Q: The target is a type II secretion system chaperone protein: MTQIYDASPKELAAMAQRYLRDGILSRATYCYERLMYLGCLRRTGYLRLALVYTKQGKDNAAERVLNRYRAIYKY

The starting binder is an antibody Fv: VH: QVQLQESGPGLVAPSQSLSITCTVSGFSLTDYSVNWVRQPPGKGLEWLGMIYSSGSTYYNSALKSRLSISKDNSKSQVFLKMNSLHTDDTARYYCARRDYGFMGYWGQGTTVTVSS VL: DIVLTQSPASLSASVGETVTITCRASGNVDNVVAWYQQKQGKSPQLLVYYASRLADGVPSRFSGSGSGTQYSLKINSLQPDDFGSYYCQHSYYLTSTFGGGTKLEIK

Predicted complex (target, then binder):
């Protein structure tokens, strides 16, 4: 299995969704944040990152990601 | 122990403003966001808006022009104001703590009747 | 805004029966759906969150399911205490919406 720190954007996206499904929220967070930093986070990825923050009780972080999503997709 | 309690005017005339206070205990408003929800007699729940722990506010788009939510963290109070009341605004008004995106703790609600 | 369409609007059932209530979203809400129970004269109470997770103290005869735009609440072996109103809610964005509600009455 690819180490999380060496993963490509495609691998990070697959790992993020798997970690979120499995409830491993800290690793899901890392994958989505890495994708966002790389400019590779897609539309559903923003919503899922906000969800990951919400599941951790981090409402302020979720709000910031949703506002970025709304700015990009004119929501 | 987490508690929320709404306090409002009971009876208000049309065209006037409604002010309701939600007093919270057992948690800090700097840590948790709070929702406002109303329920007209015999009808369903309607989400009104939310104030985040940060102080940012978000509103039901149909009511946004008439609503204002604010808070005083030091007094453990959240405030709902609604302007230009109609008889259709007669409802039970609730505040509820946001827990992981949903409403885990609710106040008992306060009934507001808008009538001449 | 995402609209939740809840069905049926009312339902009569007997103690011991199994019932299912549905909630359809006008767009994908990615399982960010909750179910609330409201007994006559009381505040709503959270039953299910994230589509299928039971809130603390909720009996296992309650279950939630669904994905995408279609969600369900199932109540097995109805008890007298289960009669009341049920609401679905989404919380996927910065705002929220409730379904229209389902009134569950004793037959």
């Amino acid at each position: 299995m690819t180490q999380i720190y060496d993963a490509s954007p495609k691998e990070l996206a697959a790992m993020a969704q798997r970690y979120l499904r499995d409830g491993i929220l800290s690793r899901a967070t890392y994958c989505y944040e890495r994708l966002m930093y790389l400019g590779c986070l897609r539309r559903t990825g923003y919503l899922r990152l906000a969800l990951v923050y919400t599941k951790q009780g981090k409402d302020n972080a979720a709000e910031r990601v949703l506002n970025r999503y709304r700015a990009i997709y004119k929501y | 122990q987490v508690q929320l309690q709404e306090s409002g005017p009971g009876l208000v005339a049309p065209s006037q403003s409604l002010s309701i206070t939600c007093t919270v205990s057992g948690f800090s408003l700097t840590d948790y966001s709070v929702n406002w929800v109303r329920q007209p007699p015999g009808k369903g729940l309607e989400w009104l808006g939310m104030i985040y722990s940060s102080g940012s506010t978000y509103y039901n788009s149909a009511l946004k022009s008439r609503l204002s939510i604010s808070k005083d963290n030091s007094k453990s109070q959240v405030f709902l104001k609604m302007n230009s009341l109609h008889t259709d605004d007669t409802a039970r008004y609730y505040c509820a703590r946001r827990d992981y995106g949903f409403m885990g703790y609710w106040g008992q609600g306060t009934t507001v009747t808008v009538s001449s | 805004d995402i609209v939740l369409t809840q069905s049926p609007a009312s339902l009569s059932a007997s103690v011991g029966e199994t019932v299912t209530i549905t909630c359809r979203a006008s767009g994908n809400v990615d399982n960010v759906v909750a179910w609330y129970q409201q007994k006559q004269g009381k505040s709503p109470q959270l039953l299910v969150y994230y589509a299928s997770r039971l809130a603390d103290g909720v009996p296992s005869r309650f279950s939630g399911s669904g994905s995408g735009t279609q969600y369900s609440l199932k109540i097995n072996s109805l008890q007298p205490d289960d009669f009341g109103s049920y609401y679905c809610q989404h919380s996927y964005y910065l705002t929220s919406t409730f379904g229209g509600g389902t009134k569950l009455e004793i037959k």

Where do they meet?

A: On a mostly helical surface. Antibody residues carry H: or L: for the heavy or light chain, target residues have no prefix, and numbering is sequential along each chain. The heavy chain faces the acidic D59 and E63 and the stretch from K55 to G57, while the light chain covers L47, R48, L51, K55, L66 and R70. All structures and effects here come from comparing computer predictions of the interface, not from measurement.

Q: What does L:D30S do?

A: The mutant is predicted to bind more weakly. In CDR-L1, L:D30 forms a salt bridge with R48, and with serine the complex cannot be modelled reliably. Losing the negative charge is the likely cause, and the starting design remains the current lead.

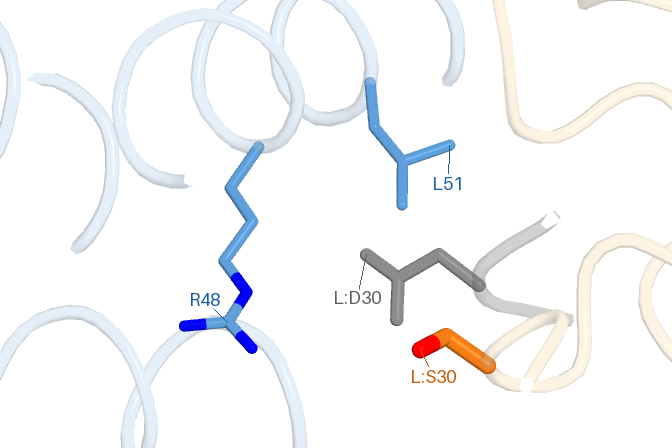
L:D30S is shown near R48 and L51, with the old side chain gray, the new one orange and target residues blue. Each close-up shows one of several predicted models, with close polar atoms joined by dashes; the discussion ignores those that don't recur across predictions.

Q: And H:Y58F, in CDR-H2?

A: It is predicted to improve binding and becomes the current lead. The tyrosine hydrogen-bonds to E63, whereas phenylalanine, lacking the hydroxyl, rests against L66 and R70. Nearby, H:S54 gains a hydrogen bond to N60, and H:S56 gains packing and a backbone hydrogen bond with E63. The nonpolar ring may let the whole loop settle more snugly.

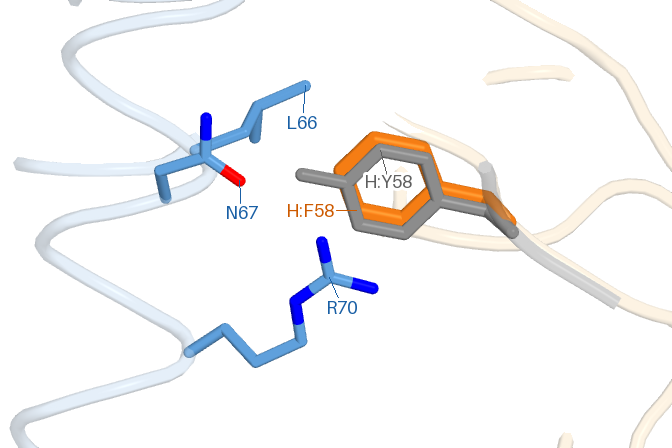
H:Y58F appears with L66, N67 and R70, the old binder overlaid on the new pose.

Q: What about H:S54N with H:Y100F?

A: The pair is predicted to bind far worse. In the current lead, H:S54 hydrogen-bonds to N60 and E63, and H:Y100 in CDR-H3 lies against K55 and G57. The mutant has no dependable pose, and neither mutation can be blamed alone.

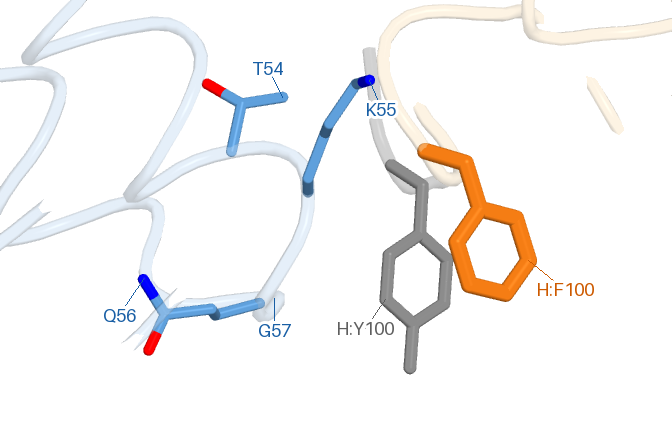
H:Y100F is overlaid on the earlier pose beside K55, Q56 and G57.

Q: How do H:S56Y, L:Y92R and L:Y93Q fare together?

A: They are predicted to impair binding severely. H:S56 hydrogen-bonds to E63 and N67, and both CDR-L3 tyrosines lean on L47. No convincing complex emerges after the changes. A bulky ring may crowd the serine's site, while arginine and glutamine are probably poor partners for a leucine.

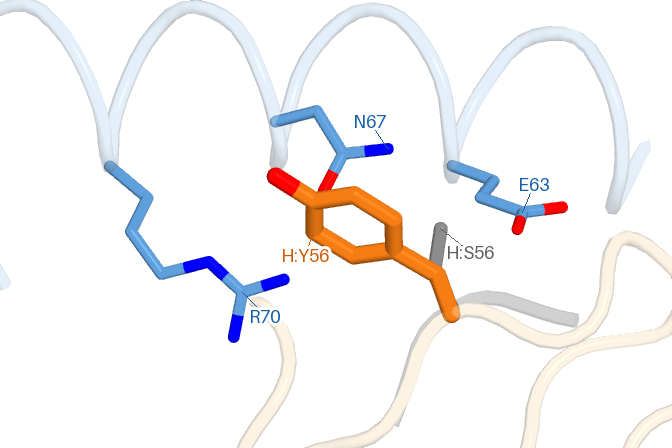
H:S56Y is placed on the earlier pose with E63, N67 and R70.

Q: What happens with H:S56L alone?

A: This mutant is predicted to bind worse. Leucine touches E63, N67 and R70, but the serine's hydrogen bonds disappear, as does the one from H:S54 to N60. Nonpolar contact apparently fails to replace polar bonding here.

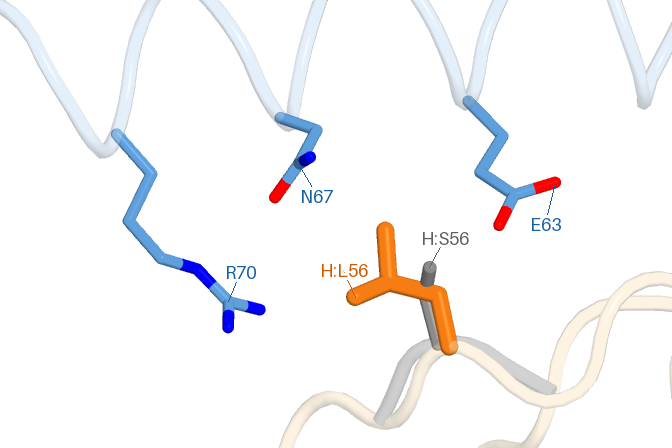
H:S56L is shown with E63, N67 and R70.

Q: And H:D31S with H:S56N?

A: The prediction is weaker binding. Position H:31, in CDR-H1, has no stable target contact either way. Asparagine at H:56 still touches and hydrogen-bonds to E63, but loses the backbone bond there and the bond to N67, while H:S54 lets go of N60. That points to H:S56N, without isolating it.

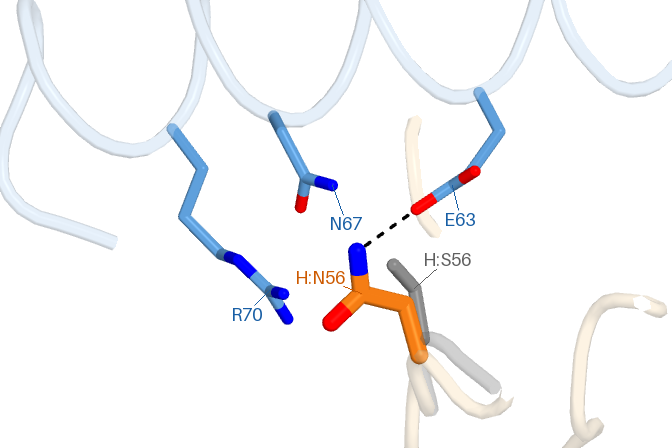
H:S56N appears beside E63, N67 and R70.

Q: What comes of H:S56A, L:D30N and L:L94E?

A: This combination is predicted to bind much more weakly, and its placement is uncertain. It removes the hydroxyl facing E63 and N67 and the charge paired with R48. It also puts a carboxylate where L:L94, in CDR-L3, nestles among L66, Y69 and Y75. Any of these could contribute.

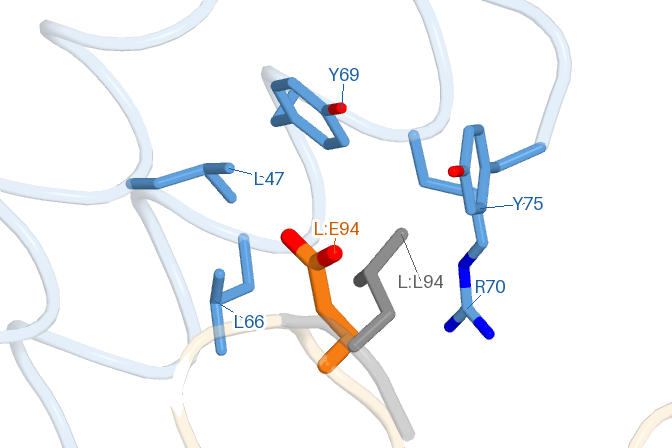
L:L94E is overlaid on the earlier pose among L66, Y69 and Y75.

Q: What does H:Y100R do?

A: Predicted binding is about the same, so the current lead stays. Tyrosine rests on K55 and G57, while arginine only grazes T54, K55 and G57. The aromatic ring seems dispensable.

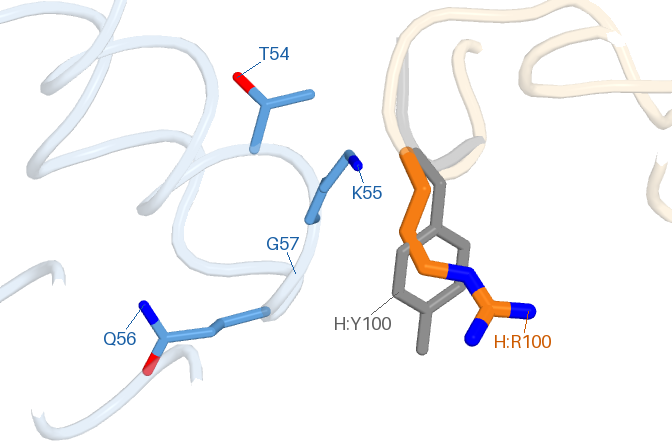
H:Y100R is shown with T54, K55, Q56 and G57.

Q: How about H:G101S with L:Y93S?

A: They are predicted to impair binding greatly. H:G101 in CDR-H3 just brushes T54, and L:Y93 covers L47, but the mutant cannot be placed with confidence. Serine might restrict a backbone shape that glycine allows, or be too small to cover L47.

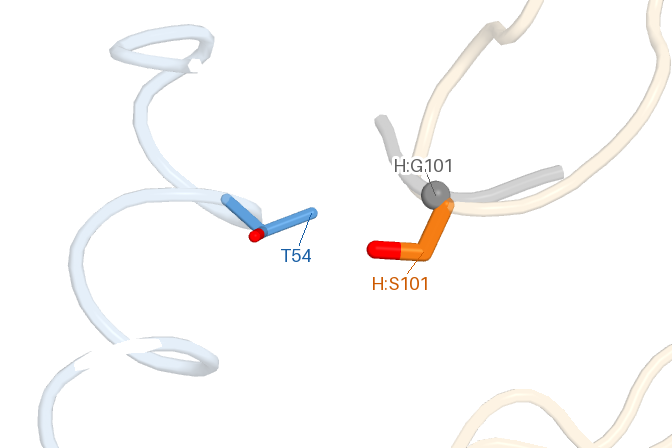
H:G101S is placed on the earlier pose near T54.

Q: And H:F58S with L:Y93F?

A: This mutant is predicted to bind far worse. L:F93 keeps the contact with L47, but H:S58 trades the ring's packing against L66 and R70 for a hydrogen bond to R70. The H:S54 bond to N60 and the H:S56 backbone bond to E63, which arrive with H:F58, also vanish. Losing that ring is the likelier cause.

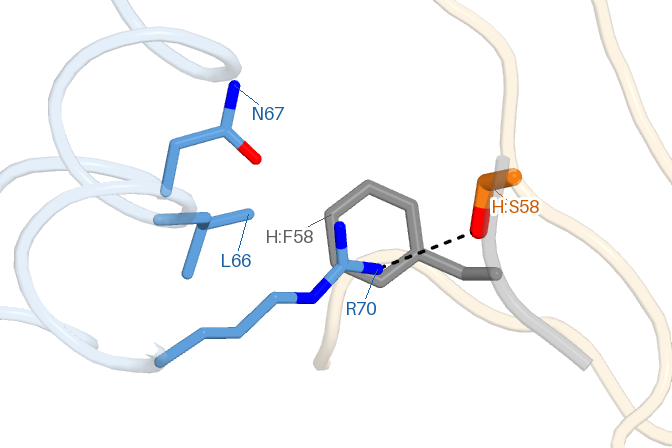
H:F58S appears with L66, N67 and R70.

Q: What about H:S33P with H:S54L?

A: The pair is predicted to bind more tightly, and both mutations join the current lead. In CDR-H1, proline sits against D59 where serine makes a hydrogen bond. Leucine at H:54 replaces the serine's hydrogen bonds with packing along N60, E63 and R64 and a backbone bond to E63, which H:G55 now makes too.

There are losses: H:Y52 leaves D59, H:S53 loses its hydrogen bond to N60, and the salt bridge from H:R98 to D59 breaks. The closer fit around E63 may outweigh them, though the credit cannot be divided between the mutations.

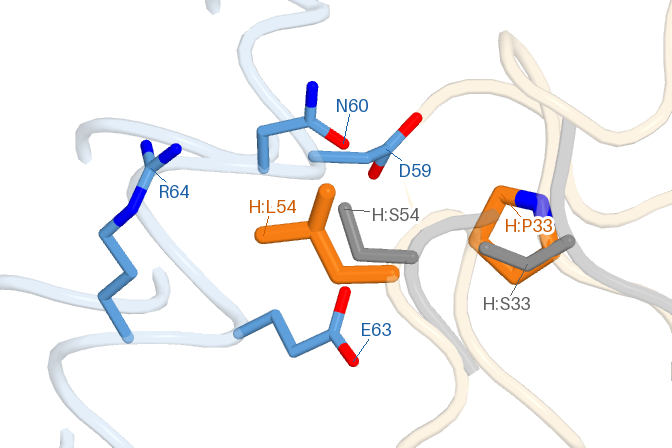
H:S54L and H:S33P are shown with D59, N60, E63 and R64.

Q: How do H:Y52H, L:N28Y and L:Y50Q fare?

A: Much weaker binding is predicted, with no trustworthy pose. In the current lead, H:Y52 lies against E63 and L66, L:Y50 in CDR-L2 meets L51 and K55, and L:N28 hardly reaches R48. Replacing both tyrosines plausibly removes useful packing surface.

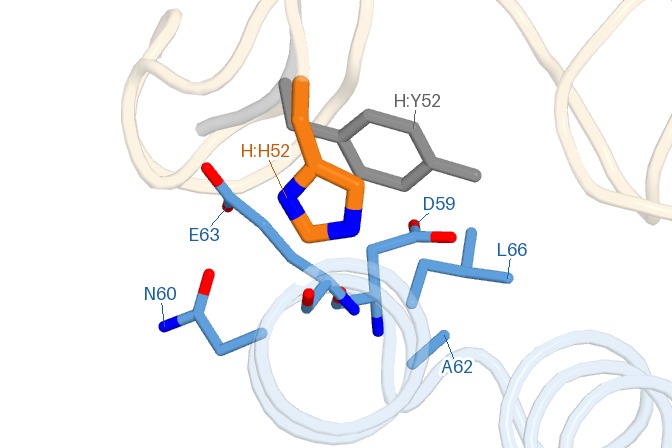
H:Y52H is overlaid on the earlier pose near D59, E63 and L66.

Q: And H:R98K, H:Y100R and H:F102I, all in CDR-H3?

A: Together they are predicted to bind better, and this mutant becomes the current lead. H:R98 only skims T54 and D59 by now, and lysine makes no lasting contact. Position H:100 goes from touching K55, Q56 and G57 to touching G57 alone, and H:102 has no steady contact before or after. These contacts do not explain the gain. Since H:Y100R alone is neutral in an earlier design, the other mutations or the changed context probably matter.

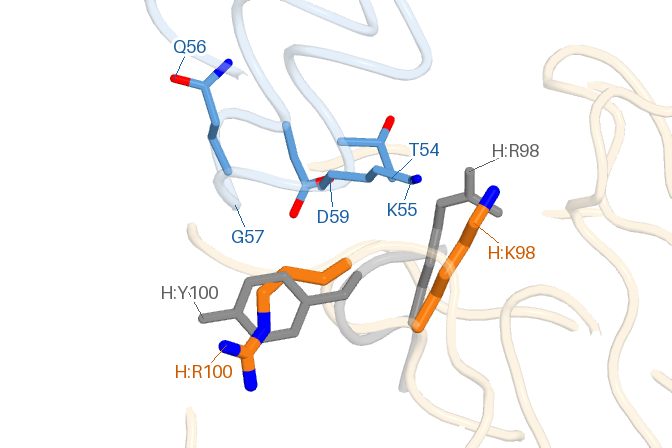
H:Y100R and H:R98K appear with T54, K55, G57 and D59.

Q: What does H:P33F do?

A: It is predicted to impair binding sharply. Both residues lie against D59, so the contacts offer no clear reason. Phenylalanine may simply be too large for the space.

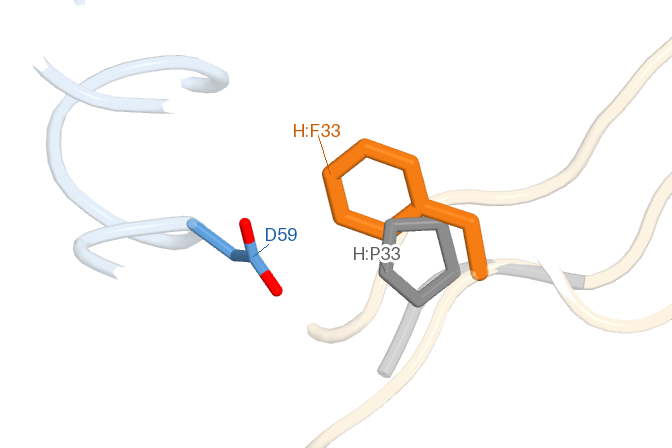
H:P33F is shown beside D59.

Q: And H:S56K?

A: The mutant is predicted to bind far more weakly. The hydrogen bonds to E63 and N67 are gone, and the antibody adopts a different pose, with lysine against I72. Although its charge complements E63, lysine is probably too long to take the serine's place.

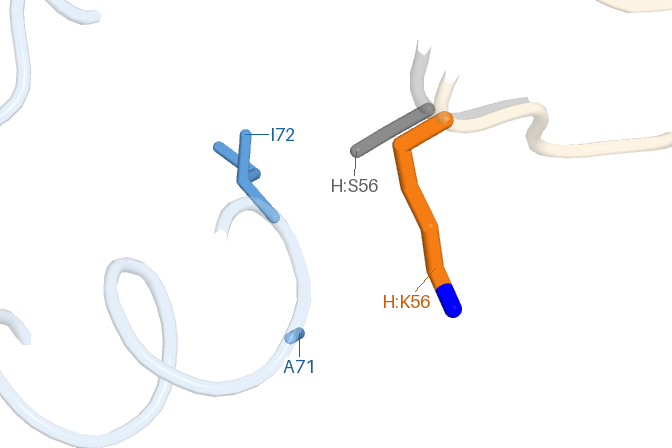
H:S56K appears with A71 and I72, the old binder overlaid on the new pose.

Q: What happens with H:S53D?

A: Far worse binding is predicted. This CDR-H2 serine sits at the fringe of D59, N60 and E63, and aspartate leaves the complex without a reliable structure. Repulsion from D59 and E63 is a reasonable inference.

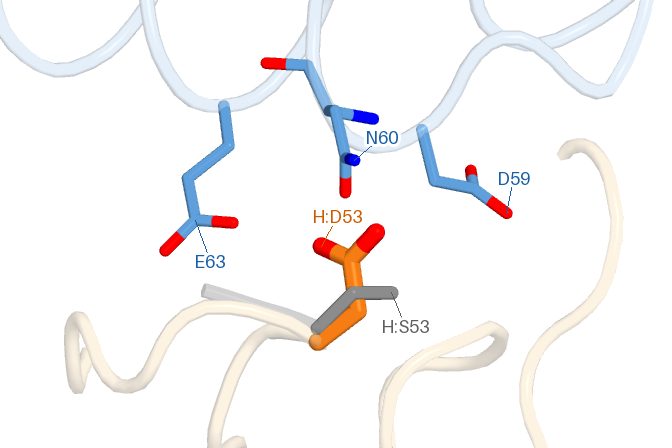
H:S53D is placed on the earlier pose with D59, N60 and E63.

Q: How about H:Y52L, H:S56T and H:F58Y?

A: They are predicted to bind much worse. Threonine preserves the serine's contacts, but H:L52 keeps only E63 and H:Y58 only R70, so both lose L66. H:S53 gains a backbone hydrogen bond to E63, while H:T57 loses its backbone bond to R70 and L:Y92 leaves L47. Uncovering L66 may be the main cost, and the effect of threonine alone is unknown.

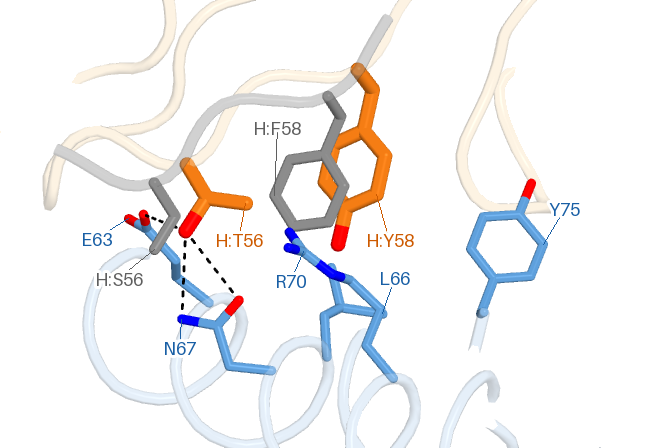
H:S56T and H:F58Y are shown with E63, L66, N67 and R70.

Q: Which design comes out best overall?

A: The one carrying H:S33P, H:S54L, H:Y58F, H:R98K, H:Y100R and H:F102I, with the light chain unchanged. It is predicted to bind far more tightly than the start, and its interface is modelled with confidence.

Its sequence is: VH: QVQLQESGPGLVAPSQSLSITCTVSGFSLTDYPVNWVRQPPGKGLEWLGMIYSLGSTFYNSALKSRLSISKDNSKSQVFLKMNSLHTDDTARYYCARKDRGIMGYWGQGTTVTVSS VL: DIVLTQSPASLSASVGETVTITCRASGNVDNVVAWYQQKQGKSPQLLVYYASRLADGVPSRFSGSGSGTQYSLKINSLQPDDFGSYYCQHSYYLTSTFGGGTKLEIK

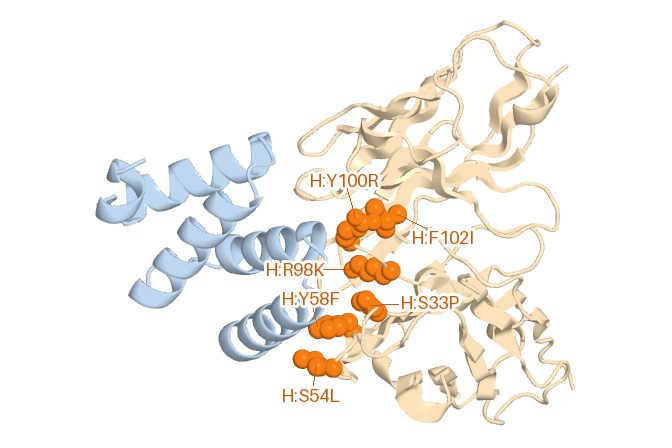
The final complex shows the target in pale blue, the binder in pale orange and the side chains that differ from the start as orange spheres.

Q: So what does this target want from a binder?

A: The predictions favor a CDR-H2 fitted closely to the helical surface from N60 to R70, with backbone hydrogen bonds to E63 and R70. They favor a small hydroxyl side chain, serine, at H:56 to bond with E63 and N67, and aromatic rings at H:52 and H:58 to cover L66, with phenylalanine preferred to tyrosine at H:58. Leucine at H:54 and compact proline at H:33 are favored as a pair, while H:100 accepts tyrosine or arginine.

On the light chain, they favor an acid at L:30 opposite R48. Tyrosines at L:50, L:92 and L:93 and nonpolar L:L94 also appear worth keeping, though that evidence comes from combined mutations. The predictions argue against larger side chains such as leucine or lysine at H:56, a bulky ring at H:33, a negative charge at H:53, and changes that strip packing from L66 or L47.